The target was a bacterial nucleotidase, and the binder was a 63-residue miniprotein.

Target sequence: MPESVLGIDFGRVIEGGLGTDEAADTSFLGSSLEEAMESPATPGAFEVIPRLVELFEGRVWIISKCGEETQRKTVAWLDRHDFYGRTGLPRGNVRFCRERAEKAVHCRDLGITHMIDDRLDVHRAIREVVPHLYLFGPQDGEIPDWVVHTPDWSAVEAVLTATPAC

Starting binder: QLSENEREGDRAYRAFVKHRGGRRLDLNDPADIEAFREWLVENFDPDYDPEPYLAYLREREAQ

The two are predicted to dock like this:
């Protein structure tokens, strides 16, 4: 039974990641709503995510831990960039939370089997619930052996198409 | 030798300063510190504990 369900973080994974310039991340967080909506997608996101939505047969969710102002910016960004139309993500497949424990609750409730997130602390919080953990993007510290390091969207696609867990 | 809290704090602080048009946090003004705490919850990460970072900033200024 193919019950694979993909969770994807927003900040620095879909939006504003992999830049050589800290300004993109600072701009989304520190800027007006209008400036935040101009923030670029992470390279590869719009190319790879539509194929993952097909691979997971629409069982893909954005799960984002952030404060209310960043939630507002995120909703606006997704609409501004036509994210749902370009990727095929169902419009209702977005969940927000404010705490790591709530992210684990969402993962359990949605049956998330694969999570893509740039933060190791998030992966640690969901480790007992989500069997497949993908640490996204460049990392400063030692990477533990219980996550798969995916430095960019190309690496994500390679790993997920080579070893899909069903 | 920056801790994870300090690295995340520096990231948030840069965004906060940008949000304020370049104005730095006034560590001697309790209302300004509270504005930073409130901004962190709404704009950065509600799970983030700012108190070690604020202590770190105070140590830097004392030097």
């Amino acid at each position: 039974m193919p019950e694979s369900v993909l969770g994807i973080d927003f900040g620095r994974v879909i939006e504003g990641g992999l830049g050589t310039d800290e300004a993109a991340d600072t701009s989304f967080l520190g800027s007006s709503l209008e400036e935040a909506m101009e923030s670029p997608a992470t390279p590869g996101a719009f190319e790879v995510i539509p194929r993952l939505v097909e691979l997971f047969e629409g069982r893909v969710w954005i799960i984002s831990k952030c404060g209310e102002e960043t939630q507002r910016k995120t909703v606006a960004w997704l609409d501004r960039h036509d994210f749902y139309g370009r990727t095929g993500l169902p419009r209702g497949n977005v969940r927000f939370c404010r705490e790591r424990a709530e992210k684990a609750v969402h993962c359990r409730d949605l049956g998330i089997t694969h999570m893509i997130d740039d933060r190791l602390d998030v992966h640690r919080a969901i480790r007992e619930v989500v069997p497949h953990l993908y640490l996204f993007g460049p990392q400063d510290g030692e990477i533990p052996d219980w996550v798969v390091h995916t430095p960019d969207w190309s690496a994500v696609e390679a790993v997920l198409t080579a070893t899909p867990a069903c | 030798q920056l801790s994870e809290n300090e690295r995340e704090g520096d990231r948030a602080y840069r965004a906060f300063v940008k949000h304020r048009g370049g104005r730095r946090l006034d560590l001697n003004d309790p209302a300004d510190i509270e504005a930073f705490r409130e901004w962190l919850v709404e704009n950065f990460d509600p799970d983030y504990d700012p108190e070690p970072y604020l202590a770190y900033l105070r140590e830097r200024e004392a030097q």

The target site combined an exposed Leu29 and the backbone at Gly30 and Gly67–Thr70 with many charged residues, including the basic Lys65, Arg98, Arg100 and Arg119 and the acidic Glu22, Asp25 and Asp140. The binder engaged it through helix 1, helix 2 and the following loop. All structures, and every gain, loss or lack of effect reported here, were computed rather than measured.

## Mutant 1: D47M

D47M was predicted to make the binder bind worse. In the binder's loop, Asp47 had rested against target Glu99 and Arg100, forming a salt bridge with Arg100 and a hydrogen bond to its backbone. The mutant could not be placed reliably on the target, possibly because methionine lacks the carboxylate that anchored this loop.

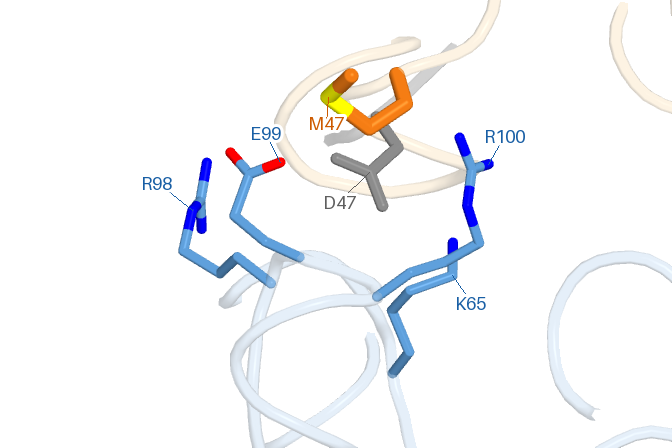
D47M near target Lys65, Arg98, Glu99 and Arg100, with the old side chain gray, the new one orange and target residues blue. Here and below, any dashes link polar atoms that lie close in one sampled model; the discussion ignores those that don't recur across predictions.

## Mutant 2: E4H

With E4H, predicted binding stayed about where it was. Binder Glu4, in helix 1, had lain near the like-charged target Asp121, whereas histidine made no persistent contact. Any repulsion relieved was apparently minor.

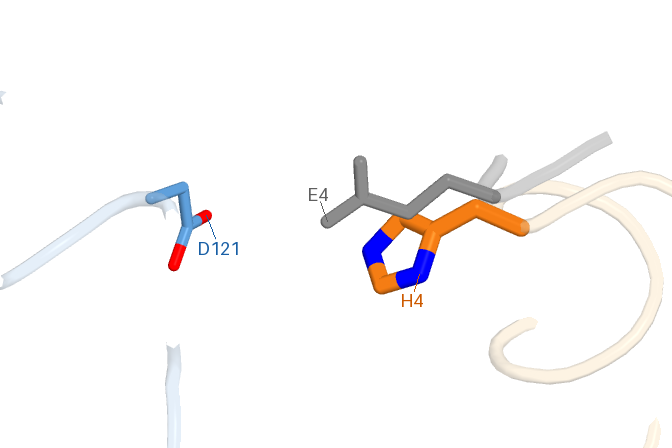
E4H beside target Asp121.

## Mutant 3: R7M and N43A

According to the model, R7M with N43A probably left affinity essentially unaltered. In binder helix 1, Arg7 had only grazed target Asp140, and methionine packed against it. In helix 2, Ala43 preserved the packing on target Glu69 and the backbone hydrogen bond to Thr70, suggesting that neither required the asparagine amide.

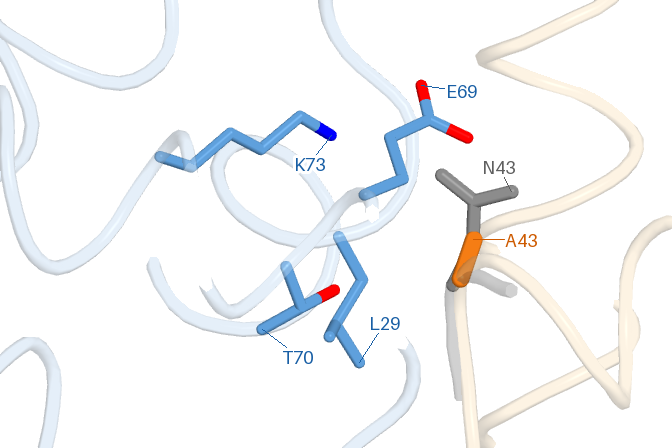
N43A among target Leu29, Glu69, Thr70 and Lys73.

## Mutant 4: E4M

For this binder, E4M was computed to be roughly neutral. Like histidine, methionine removed the negative charge near target Asp121 but found no lasting partner. The starting design remained the running best.

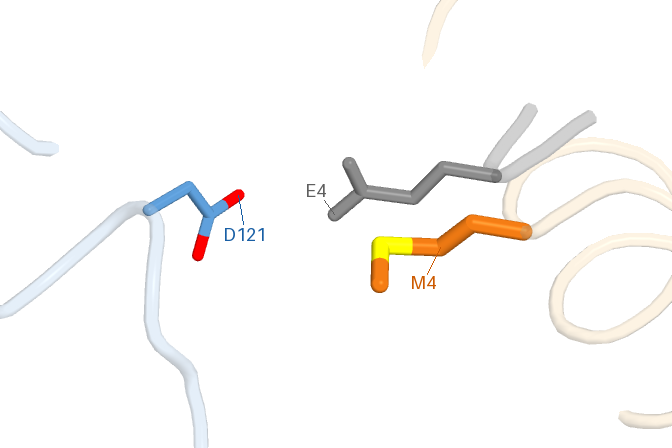
E4M beside target Asp121.

## Mutant 5: D47E

D47E made the binder bind better in the prediction. Binder Glu47 retained the salt bridge and backbone hydrogen bond with target Arg100 and also formed a salt bridge with Lys65, while binder Glu42 gained a hydrogen bond to the target Glu68 backbone. The extra methylene probably let the carboxylate span both basic residues, outweighing its proximity to acidic Glu99. This mutant became the running best.

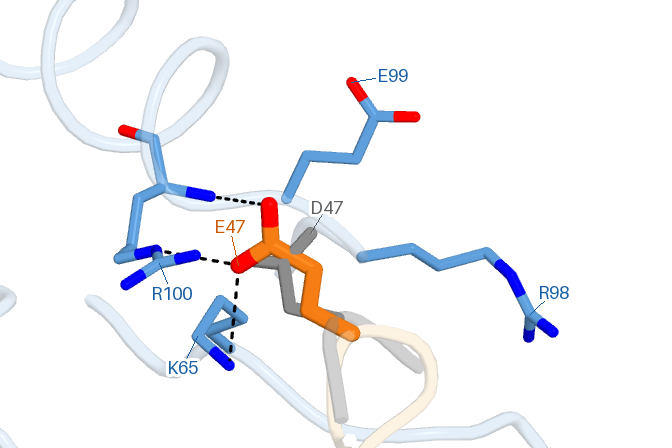
D47E near target Lys65, Arg98, Glu99 and Arg100.

## Mutant 6: D45N

In the case of D45N, predicted binding got worse. Asp45, in the binder's loop, had formed salt bridges with target Lys65 and Arg119. Asparagine has a similar shape but no charge, and the mutant yielded no trustworthy pose. In this background, an amide apparently could not replace those pairings.

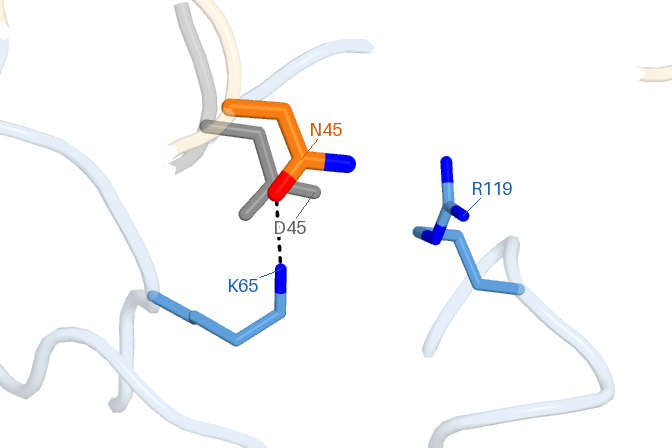
D45N with target Lys65 and Arg119.

## Mutant 7: E42R

The model indicated that E42R probably had little effect on affinity. This charge reversal in binder helix 2 removed the salt bridge with target Arg98 and a hydrogen bond to the Glu68 backbone, and binder Glu47 stopped packing on Lys65. However, Arg42 packed on Glu69 and kept the main-chain hydrogen bonds with Glu68 and Glu69, which may have mattered more than charge.

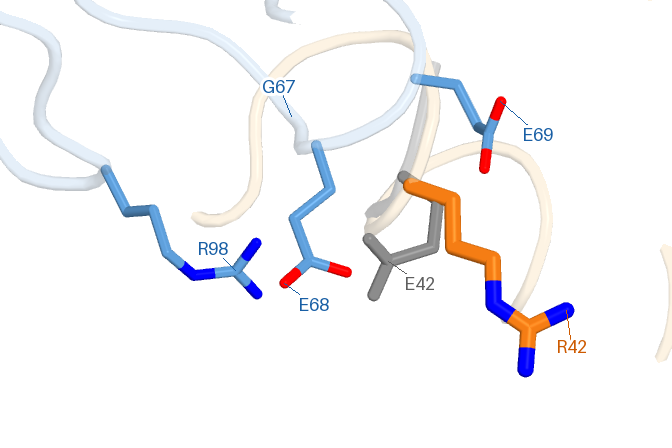
E42R near target Gly67, Glu68, Glu69 and Arg98.

## Mutant 8: N43W

N43W was predicted to hinder binding. Binder Asn43 had sat against target Glu69 with its backbone bonded to Thr70, but the tryptophan mutant had no dependable placement. Since alanine had kept those contacts, the indole was plausibly too bulky for so close an approach.

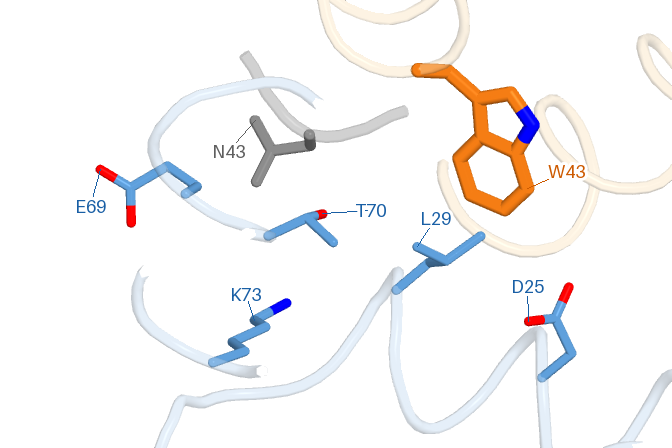
N43W, overlaid on the earlier design's pose, among target Asp25, Leu29, Glu69, Thr70 and Lys73.

## Mutant 9: E42D and N43S

Together, E42D and N43S were predicted to make the binder bind better. Binder Asp42 kept only the main-chain hydrogen bonds with target Glu68 and Glu69, giving up the Arg98 salt bridge. Ser43 kept the backbone bond to Thr70 but no longer packed on Glu69. These losses did not explain the gain, and neither substitution was tested alone. Both entered the running best.

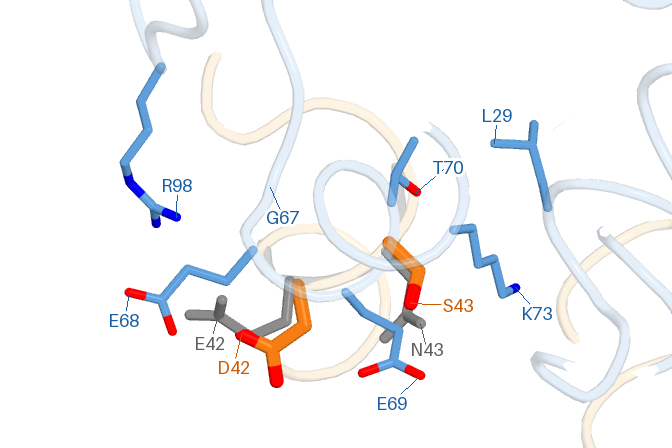
E42D and N43S near target Gly67, Glu68, Glu69, Thr70 and Arg98.

## Mutant 10: R11S and K18R

When it came to R11S with K18R, modelled binding got worse. In binder helix 1, Arg11 had formed a salt bridge with target Asp25 despite nearby Arg12 and Arg119, whereas serine merely brushed Thr26. Arg18 retained the lysine's packing on target Ser27 and Gly30 and hydrogen-bonded to Ser31. Loss of the Asp25 pairing was a plausible cause, although the substitutions were not separated.

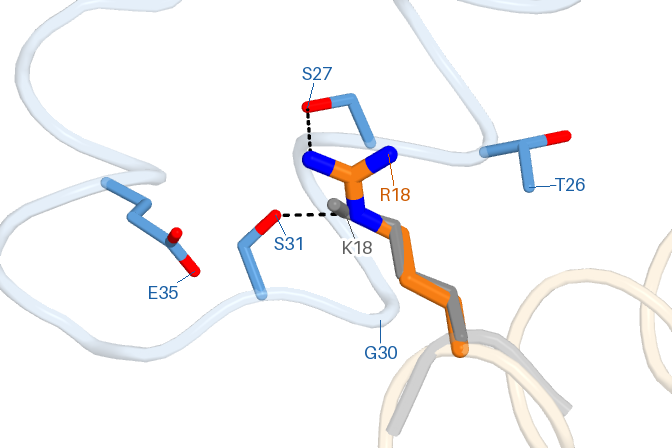
K18R near target Thr26, Ser27, Gly30 and Ser31.

## Mutant 11: E8D

By the model's estimate, E8D probably boosted affinity. The shorter acid in binder helix 1 kept its salt bridge with target Arg119. Meanwhile, binder Asp45 lost its own bridge to Arg119, and Glu47 lost packing on Lys65. Aspartate may have positioned Arg119 more favorably, but the contacts offered no clear explanation. E8D joined the running best.

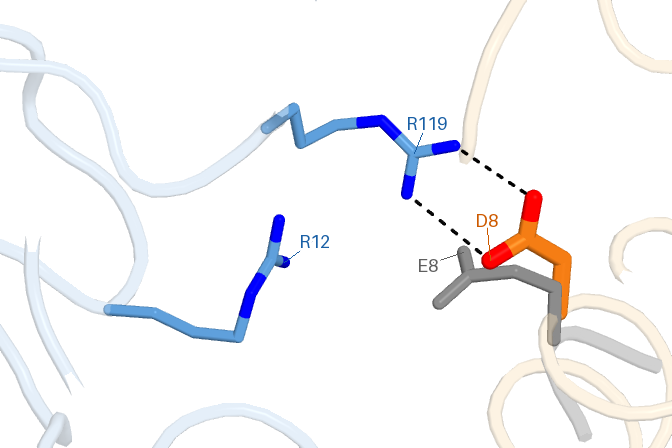
E8D with target Arg12 and Arg119.

## Mutant 12: P46N

For this binder, P46N hindered predicted binding. Pro46, in the binder's loop, had lain against target Cys66, Gly67 and Arg98, whereas asparagine touched only Arg98. The proline ring probably provided both a close-fitting surface and a stiffer loop.

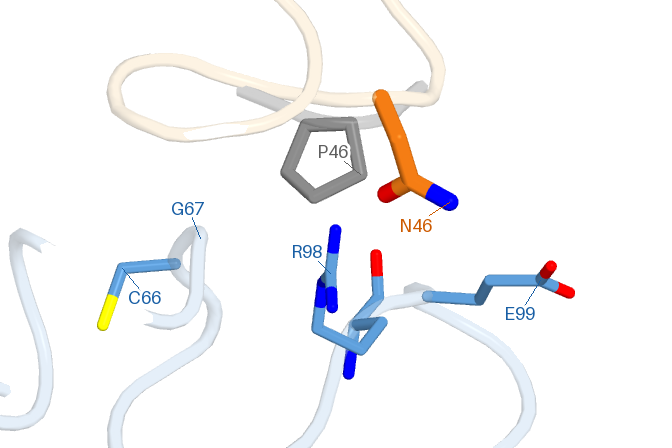
P46N near target Cys66, Gly67, Arg98 and Glu99.

## Mutant 13: E4K and E47D

E4K with E47D was predicted to make the binder bind far worse. Binder Lys4 brought positive charge near target Arg119, which Glu4 had scarcely contacted. Asp47 kept the Arg100 salt bridge but lost the Lys65 bridge and the hydrogen bond to the Arg100 backbone. Elsewhere, binder Asp45 regained Arg119, Lys18 gained packing on Thr26, and Arg7 lost packing on Asp140. The reversion likely contributed, given mutant 5, but the lysine's share was unresolved.

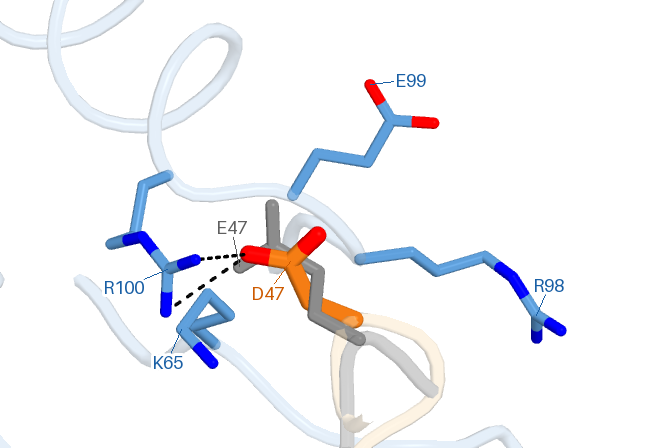
E47D near target Lys65, Arg98, Glu99 and Arg100.

## Mutant 14: D45I

With D45I, computed binding got better. Binder Ile45 exchanged a salt bridge with target Lys65 for packing against it. Binder Phe44 gained a main-chain hydrogen bond with Gly67 and Arg11 packed on Leu29, while Ala15 and Lys18 lost contact with Thr26 and Ser27, respectively. Unlike polar asparagine, isoleucine could offer a nonpolar surface to the lysine's aliphatic stem. The background had also changed since D45N: Asp45 no longer paired with Arg119, so its charge may have become dispensable. D45I was carried into the running best.

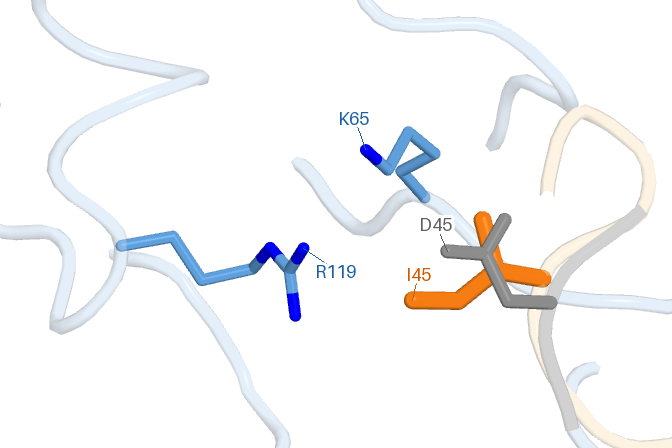
D45I with target Lys65 and Arg119.

## Mutant 15: R7E

Per the model, R7E probably lowered affinity. In the running best, binder Arg7 had packed on target Asp140 and formed a salt bridge with it. Glutamate put a like charge there instead, presumably turning attraction into repulsion. Uncharged methionine had been tolerated earlier, alongside N43A, when that contact was marginal.

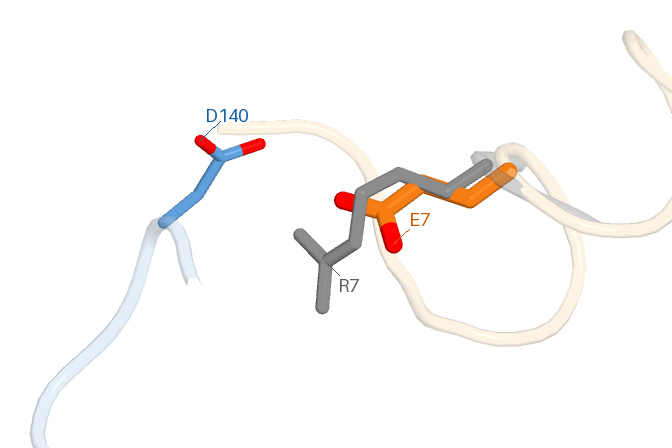
R7E beside target Asp140.

## Mutant 16: A15S

A15S was computed to hinder binding severely. In binder helix 1, Ser15 still packed on target Leu29, as alanine had. Binder Arg11 lost contact with Leu29, while Trp39 gained it and Lys18 regained Ser27. A hydroxyl may be costly against this nonpolar side chain, and serine favors helices less than alanine, but the modest contact changes did not account for so large a drop.

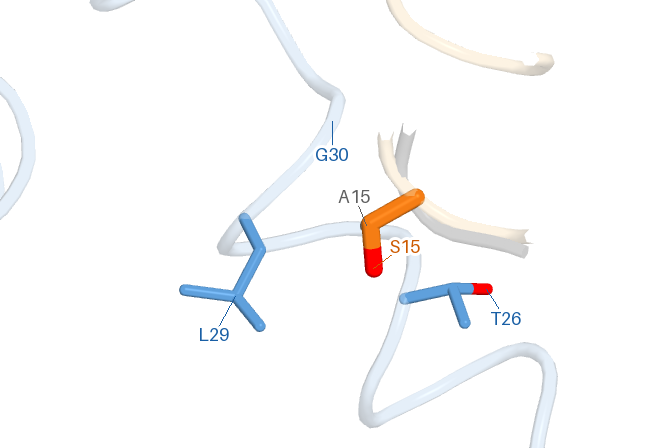
A15S near target Thr26, Leu29 and Gly30.

## Final design

The best design overall was mutant 14, carrying E8D, E42D, N43S, D45I and D47E. It was predicted to bind far better than the starting design, with a confidently modelled interface.

Final binder: QLSENERDGDRAYRAFVKHRGGRRLDLNDPADIEAFREWLVDSFIPEYDPEPYLAYLREREAQ

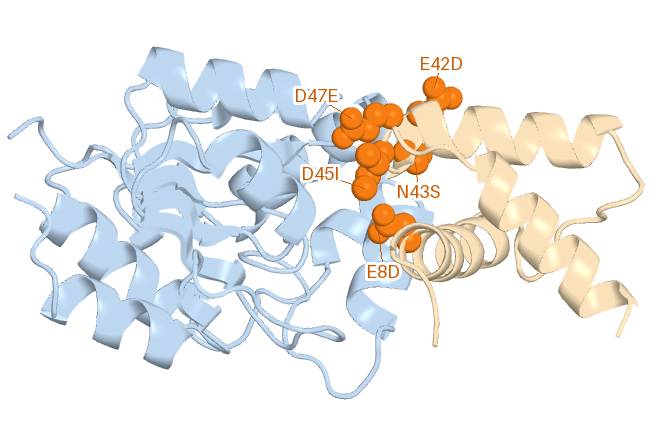
The final complex, with the target pale blue, the binder pale orange and side chains differing from the start as orange spheres.

In helix 1, the predictions favored nonpolar Ala15 against target Leu29 and aspartate at position 8 facing Arg119. Binder Arg7, Arg11 and Arg14 paired with target Asp140, Asp25 and Glu22, respectively, and His19 bonded to Gly30 through its backbone, although Arg14 and His19 were never varied.

In helix 2, the binder held target Gly67–Thr70 mainly through its backbone, with Asp42 and a small Ser43 favored as a pair and the unvaried Phe44 also covering Leu29. In the loop, the predictions favored isoleucine at 45 against target Lys65, proline at 46 against Cys66 and Gly67, and a glutamate at 47 long enough to reach both Lys65 and Arg100.

They disfavored an acid at binder position 7, serine at 15, tryptophan at 43, asparagine at 45 or 46, and methionine at 47. Serine at 11 and lysine at 4 were also suspect, though each was tested only alongside another substitution.